# Nanobody design against Roseovarius DNA primase

Target, DNA primase from Roseovarius (possibly a single domain): MQRIFALALAALVLPGGALADKAADCAATTGIVADAVNERSGGNTQQGAIDVLTSDEGGIEEKYAPAVPMLVEWVYTLPEDQLNDAVAESFSEACLAHD

Starting nanobody, numbered sequentially like the target: QVQLVESGGGPVEAGGSLRLSCAASGRTLSLYAVAWFRQAPGKEREFLSVLRWARAKASIADSVKGRFTMSRDPAKITVYLQMNGLKPEDTAVYYCAATKGGYILGLREPSAYDDWGQGTQVTVSS

Folding the sequences together gives this model.
Amino acid sequence: MQRIFALALAALVLPGGALADKAADCAATTGIVADAVNERSGGNTQQGAIDVLTSDEGGIEEKYAPAVPMLVEWVYTLPEDQLNDAVAESFSEACLAHD
Amino acid sequence: QVQLVESGGGPVEAGGSLRLSCAASGRTLSLYAVAWFRQAPGKEREFLSVLRWARAKASIADSVKGRFTMSRDPAKITVYLQMNGLKPEDTAVYYCAATKGGYILGLREPSAYDDWGQGTQVTVSS
């Protein structure tokens, strides 16, 4: 279940580029997923998470800011019992596996 | 539980630089935030910076922005605090702290952190 959803989402939001850029893009977007999980687990709203992640406090490079709303939305659709460390790991695996 | 060990403190002259290290062990940090705090004698712990392990970029407190930077080395599971332009007012015990979870703005509060190092003394002479 998680692998399938993470792979499809990674394909939709992953910035294009060379293979070296793929590893950097996957790491950056995995970080956004991890942050979104933390915000939701801490009780923030979906829009609140988007706002803080795109603020200076979020620390996201500008080129990845457009990916934030979609990644946060996806995380906020997950069942609560799936909201754990494995979400970011599964996303990273799917991102790196995507051609 | 994450075990944290700070190092790199010591005496330094005003205007000097120092790099603190905080080595982490005990588990992976993939969803952890790691922060630097300091405590001067008779004062409350002061937030300096926080880096969520999944991010390369840290958030730095306004009071030290431009002088202090925070970074990490994933291979060594270590975070660093680079302190430049040191002043006598920077004299304090410097602590690293770690927690899993929590929202971004809440990570400025010492109460957000579950695991703390023992601290390393920085003494800036005039």

Every structure and outcome described here was predicted by computation, and none was measured.

## CDR positions in the starting nanobody

The first variant combined L105Y and R108F in the nanobody's CDR3. The starting design could not be placed reliably on the target, so neither original residue had known partners. The pair was predicted to be deleterious. Placement remained uncertain, leaving no contacts to explain the result.

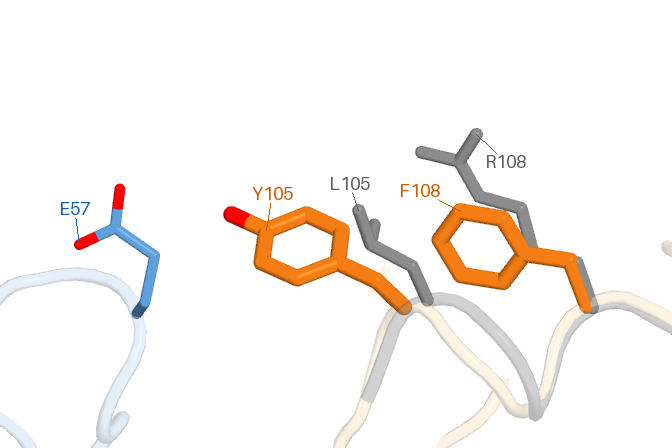
L105Y and R108F near target E57, with the old binder overlaid on the new pose, old side chains in gray, new ones in orange and target residues in blue. Dashes in these pictures mark polar contacts in a single prediction; the text counts only contacts that most of the models share.

R52P changed a CDR2 arginine of the starting design, also without assignable contacts. It ranked lower, and its binding mode was unresolved. Proline removes a charge and restricts the backbone, either of which might have mattered.

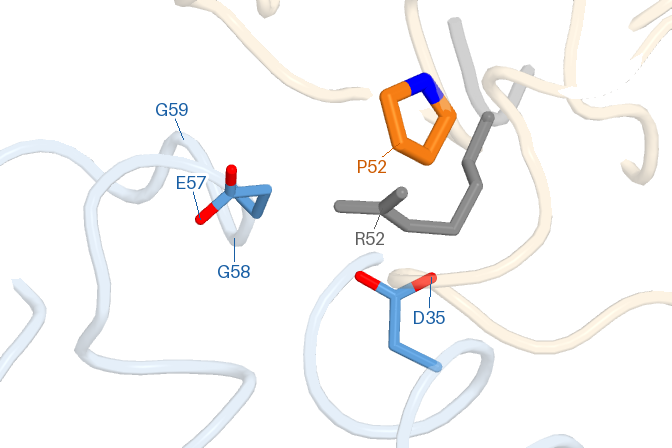
R52P with target D35, E57, G58 and G59.

R55K in CDR2 was paired with R108Y in CDR3, replacing arginines whose partners were unknown. The result was a predicted loss. With no dependable model of the complex, it could not be traced to either mutation.

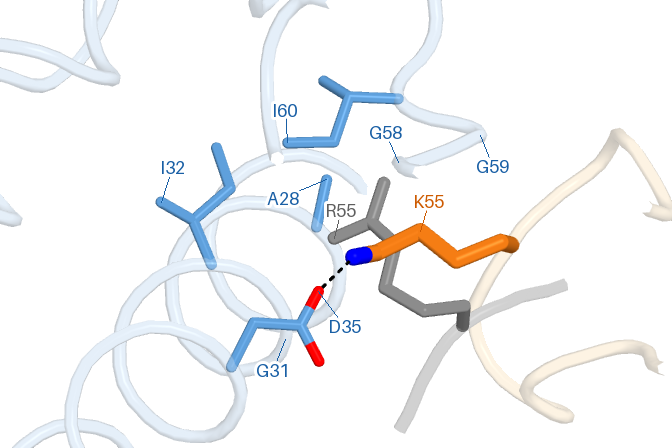
R55K with target G31, D35, I60 and their neighbours.

L31F in CDR1 and G101A in CDR3 enlarged two more residues with no established contacts. This variant was predicted to bind worse than the start. It did not settle into a clear orientation, so the cause stayed open.

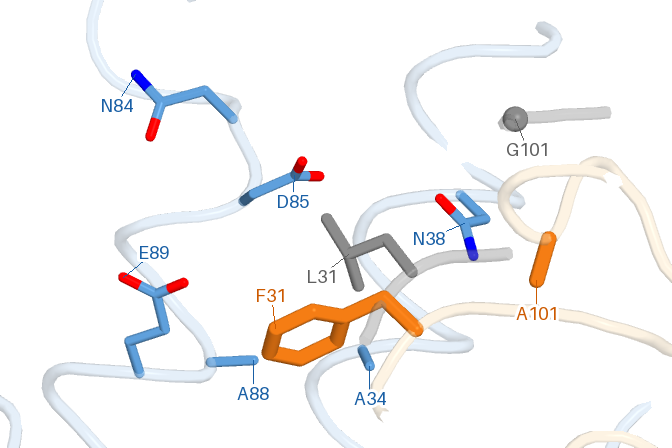
L31F and G101A with target A34, N38, N84, D85, A88 and E89.

R55L made a single CDR2 position hydrophobic, again with no known contacts beforehand. It ranked below the starting design, and the still uncertain placement offered no explanation.

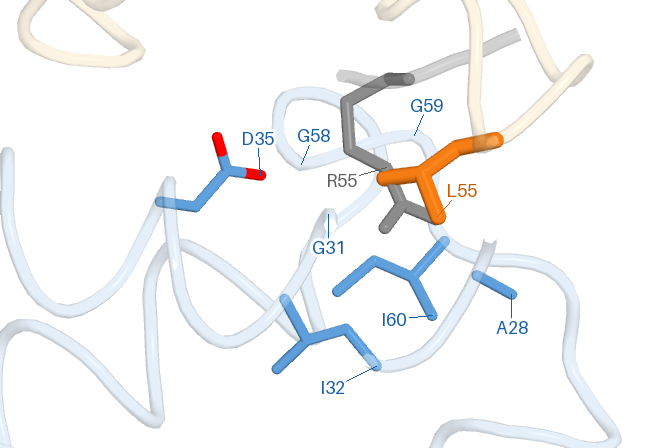
R55L with target G31, I32, D35 and I60.

Y103K exchanged a CDR3 tyrosine, whose partners were likewise undefined, for lysine. The predicted gain was large, and this variant became the best design so far. The nanobody now had a well-defined pose, with K103 lying against target E39 and G42. A flexible, positive side chain probably suited this acidic surface better than an aromatic ring, although no salt bridge was seen from K103.

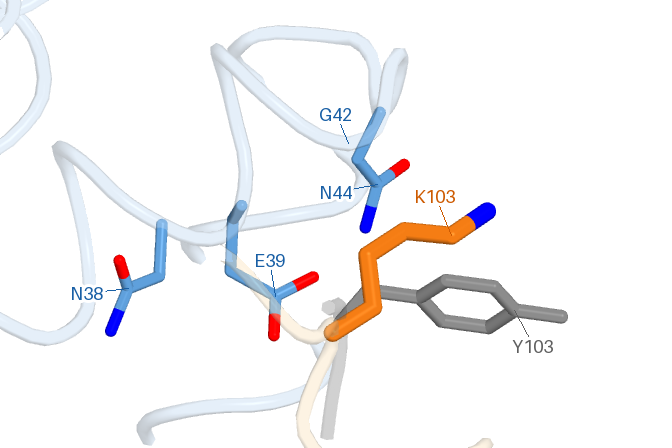
Y103K with target N38, E39, G42 and N44.

## CDR2 at target D35, and CDR1 position 27

R55W was made on the Y103K design. The binder's R55 had formed a salt bridge with target D35, rested on G31 and I60, and hydrogen-bonded to the backbone of G58 and G59. The mutation was predicted to be neutral and was not kept. Tryptophan covered target A28, G31, I32, D35 and I60, with hydrogen bonds to D35 and the G31 backbone, while the binder's I104 lost contact with D35. The new interactions seemed to offset the old ones, suggesting that this salt bridge was dispensable.

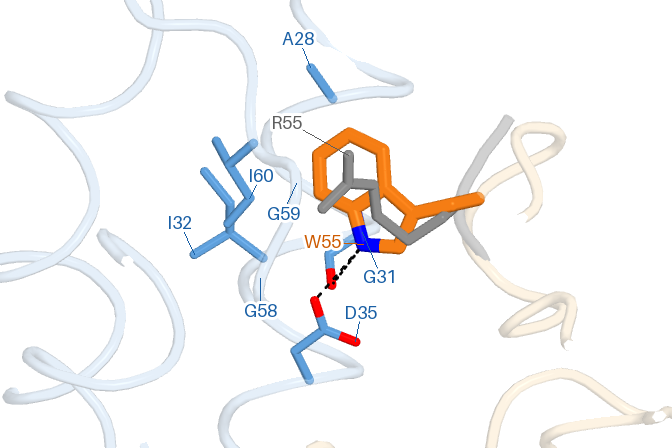
R55W with target A28, G31, I32, D35 and I60.

R27N altered a CDR1 arginine that had no persistent contact with the target. The variant ranked far lower. Asparagine made no lasting contact either, but the pose moved. The binder's L31 lost target A34, V37 and its backbone hydrogen bond to N38, while CDR2 gained contacts with target G31 and G59. R27 may have acted indirectly, through loop shape or its attraction to an acidic target.

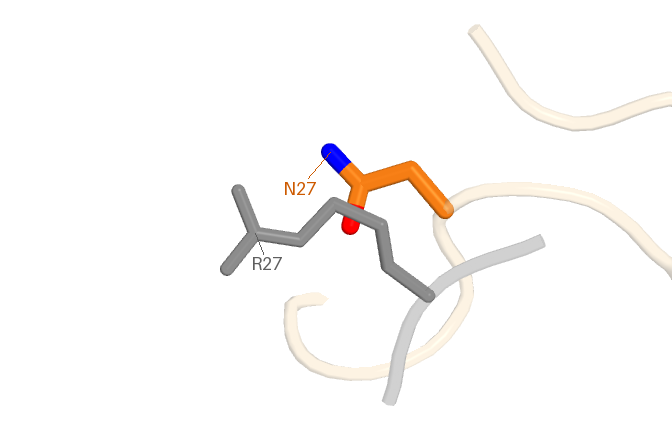
R27N with the old binder overlaid on the new pose and no target residue near enough to be drawn.

R52Y replaced the CDR2 arginine that lay against target D35, formed a salt bridge with it and hydrogen-bonded to the G58 backbone. It was predicted to be strongly deleterious, and the complex no longer had a reliable pose. Tyrosine lacks the charge needed for that bridge, so R52 was probably an anchor, consistent with the earlier proline result.

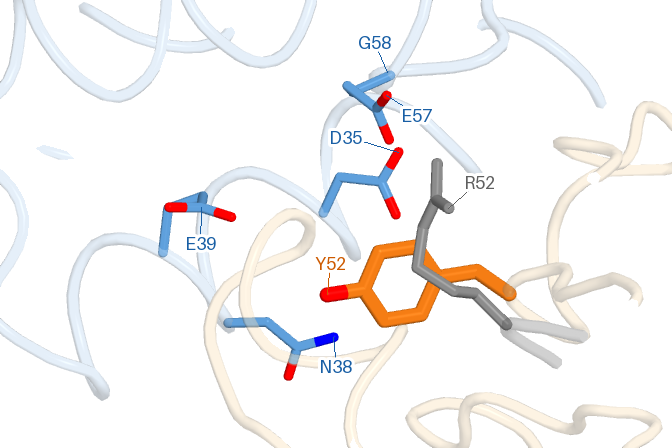
R52Y with target D35, N38, E39, E57 and G58.

R55G removed the side chain that had reached target G31, D35 and the G58–I60 stretch. The modelled interface improved, making Y103K plus R55G the best design so far. Glycine only grazed target A27 and G31, but the binder's K57 came to rest on target G59. The extra room or backbone freedom may have helped CDR2 settle. Bulk alone was not the explanation, since tryptophan had been tolerated.

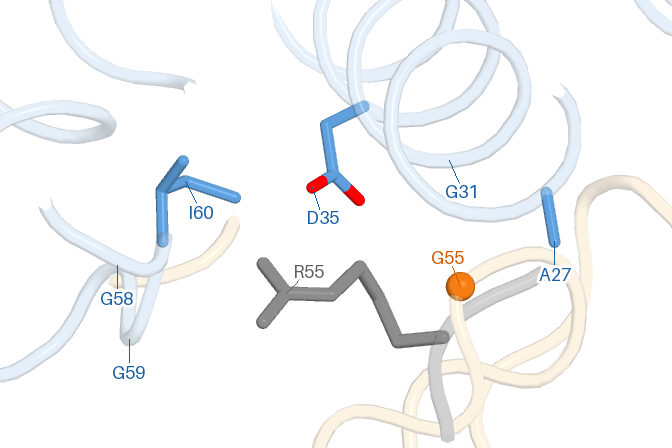
R55G with target A27, G31, D35 and G58–I60.

R52Y was then tested on this updated design, where the arginine still held target D35 and the G58 backbone. Again the predicted loss was large and the pose became uncertain. R52 thus appeared necessary with or without an arginine at binder position 55.

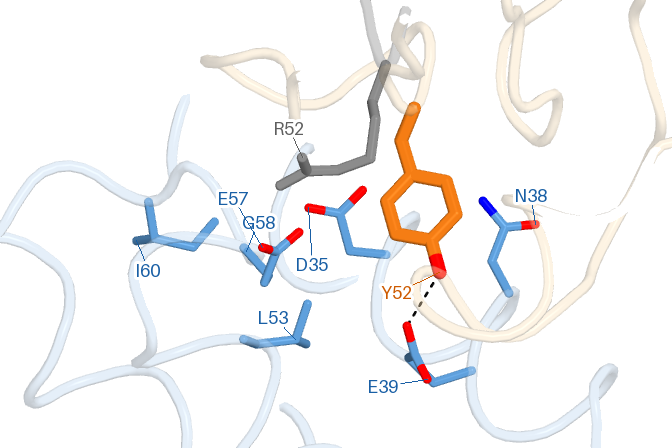
R52Y with target D35, E57, G58 and nearby residues.

## CDR3 and CDR1 around target N38

G101L added a branched side chain where the CDR3 glycine had lightly brushed target N38 and G42. The variant was predicted to bind much worse and could not be placed with confidence. The loop may have run too close to the target helix to admit leucine, or needed a backbone conformation that favors glycine.

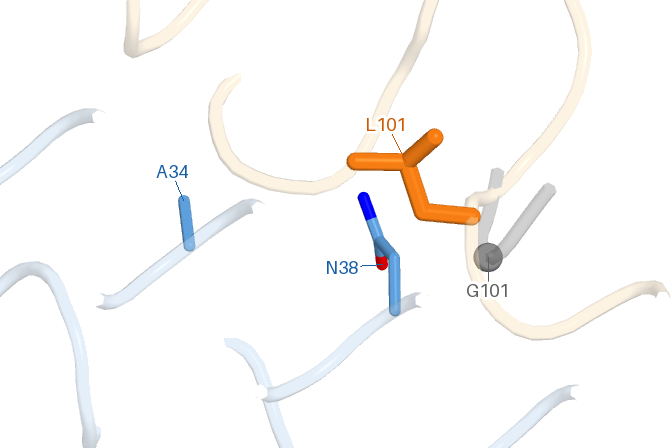
G101L with target A34 and N38, the variant overlaid on the earlier design's pose.

K103Y restored the original tyrosine in place of the lysine lying on target E39 and G42. It ranked far below the best design so far. Tyrosine touched the same residues, and the only contact lost was between the binder's L31 and target N84. Contacts therefore explained little, and the likelier difference was the positive charge beside target E39.

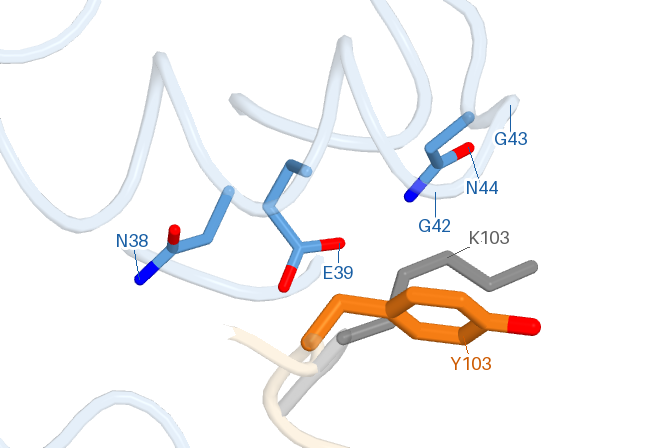
K103Y with target N38, E39 and G42–N44.

S30A removed the hydroxyl from a CDR1 serine in marginal contact with target A34, D85 and E89. The ranking was essentially unchanged, and serine was retained. Alanine just reached target A34, suggesting that the hydroxyl had contributed little.

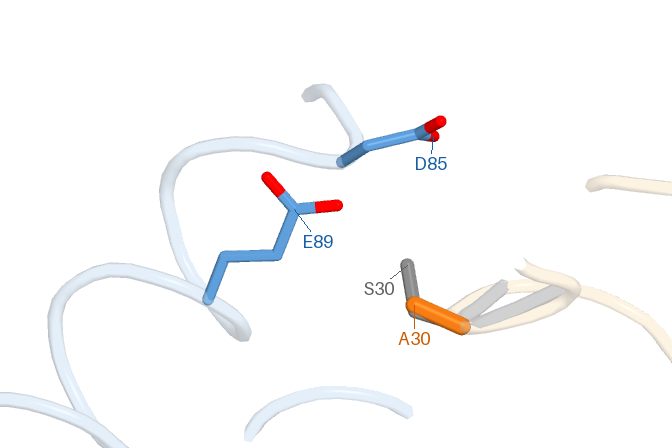
S30A with target D85 and E89.

L31M changed a CDR1 leucine that nestled among target A34, V37, N38, N84 and D85 and made a backbone hydrogen bond to N38. The modelled interface deteriorated. Methionine packed only against target A88, although the binder's K57 and S59 gained hydrogen bonds to target G59 and E57, respectively. The compact, branched leucine probably fitted this site better than a longer, flexible chain.

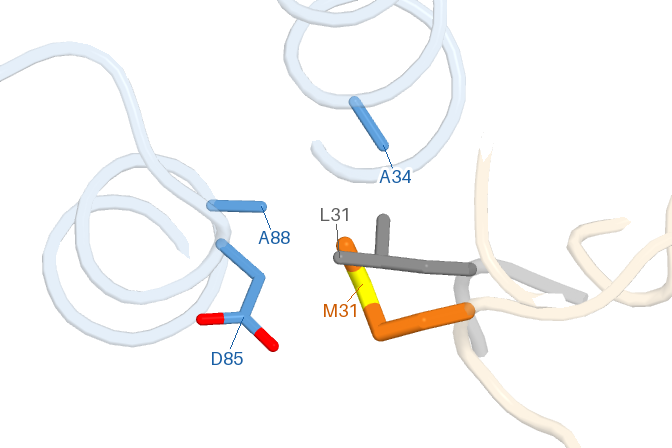
L31M with target A34, D85 and A88, the old binder overlaid on the new pose.

## The target's V52–E57 and D85–E89 patches

I104S and R108T were introduced together in CDR3. I104 had packed against target D35, V52, L53 and E57, with a backbone hydrogen bond to E39, and R108 had formed a salt bridge with E57. The combination was predicted to be highly deleterious, and no dependable pose remained. Losing hydrophobic cover, the charge pair or both could have been responsible.

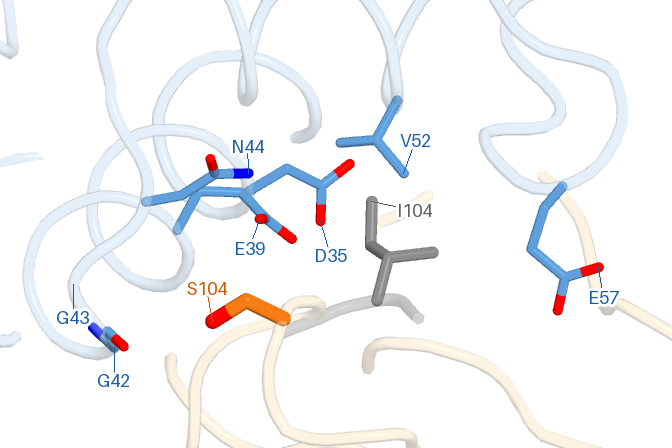
I104S with target D35, E39, V52 and E57, the variant overlaid on the earlier design's pose.

S30V in CDR1 came with G102Q in CDR3. The serine had been skimming target A34, D85 and E89, and the glycine target N38. This pair was predicted to be beneficial and joined Y103K and R55G in the best design so far. V30 packed against target D85, A88 and E89, whereas Q102 stayed at the fringe of N38. The binder's G101 gained a backbone-to-backbone hydrogen bond with target G42, K103 reached target N44, and I104 left target D35. Valine may have filled space that serine and alanine could not, and glutamine may have adjusted CDR3, but neither mutation was tested alone.

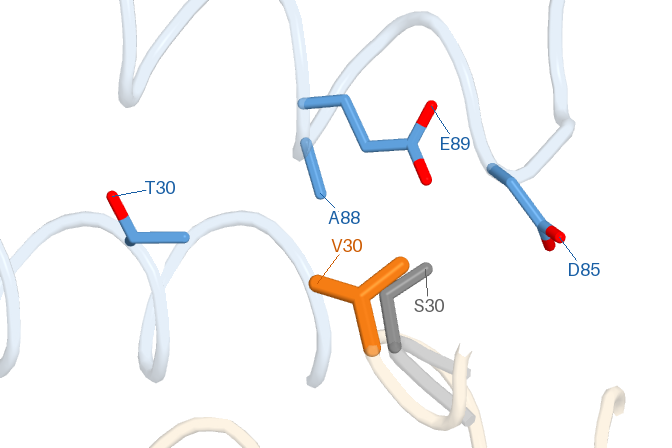
S30V with target T30, D85, A88 and E89.

A54T in CDR2 was combined with L105V in CDR3. A54 had made glancing contact with target A27, T30, G31 and A34, while L105 had rested on target V52 and E57. A large predicted loss followed. T54 pressed against target G31 and V105 had no stable partner. In CDR1, V30 lost target D85 and A88, and L31 lost target A34. Threonine may have nudged the binder away, or valine may have been too short, and the two effects could not be separated.

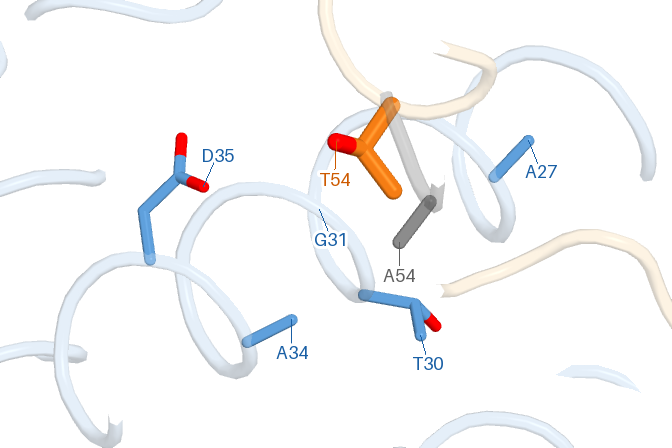
A54T with target A27, T30, G31, A34 and D35.

## The complete interface

The best design overall carried S30V, R55G, G102Q and Y103K. It ranked far above the start and had a confidently predicted interface.

Final sequence: QVQLVESGGGPVEAGGSLRLSCAASGRTLVLYAVAWFRQAPGKEREFLSVLRWAGAKASIADSVKGRFTMSRDPAKITVYLQMNGLKPEDTAVYYCAATKGQKILGLREPSAYDDWGQGTQVTVSS

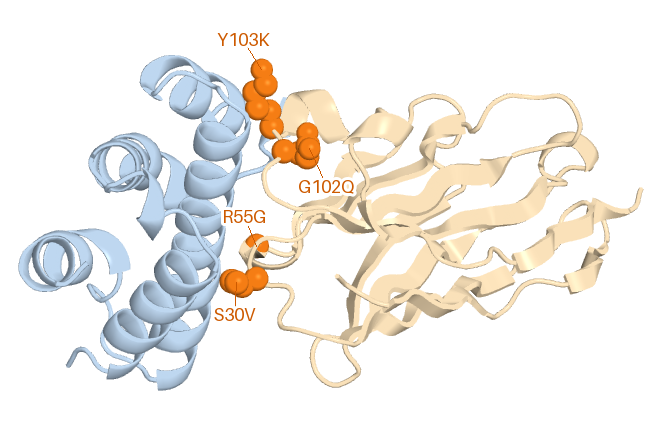
The final complex, with the target in pale blue, the binder in pale orange and side chains that differ from the start as orange spheres.

The predictions favored a binder that met this target's acidic residues with well-placed positive charges. Lysine at binder position 103, beside target E39, gave the decisive gain, and R52 paired with target D35 had the strongest support among the salt bridges. R108 with target E57 and K100 with target D85 also formed salt bridges, though neither was tested in isolation.

Between the charges, the models favored branched hydrophobic side chains on the binder: L31 against target A34 and V37, V30 against target A88, and I104 and L105 over target V52. Only L31 was probed by a single mutation away from the favored residue. Glycine suited binder position 101, where the backbone hydrogen-bonded to target N38 and G42, and did best at position 55.

The changes to avoid, by these predictions, were tyrosine at binder position 52 or 103, leucine at 101, methionine at 31 and asparagine at 27, even though R27 made no steady contact. Variants that shortened I104 or L105 also ranked far lower, although each carried a second mutation.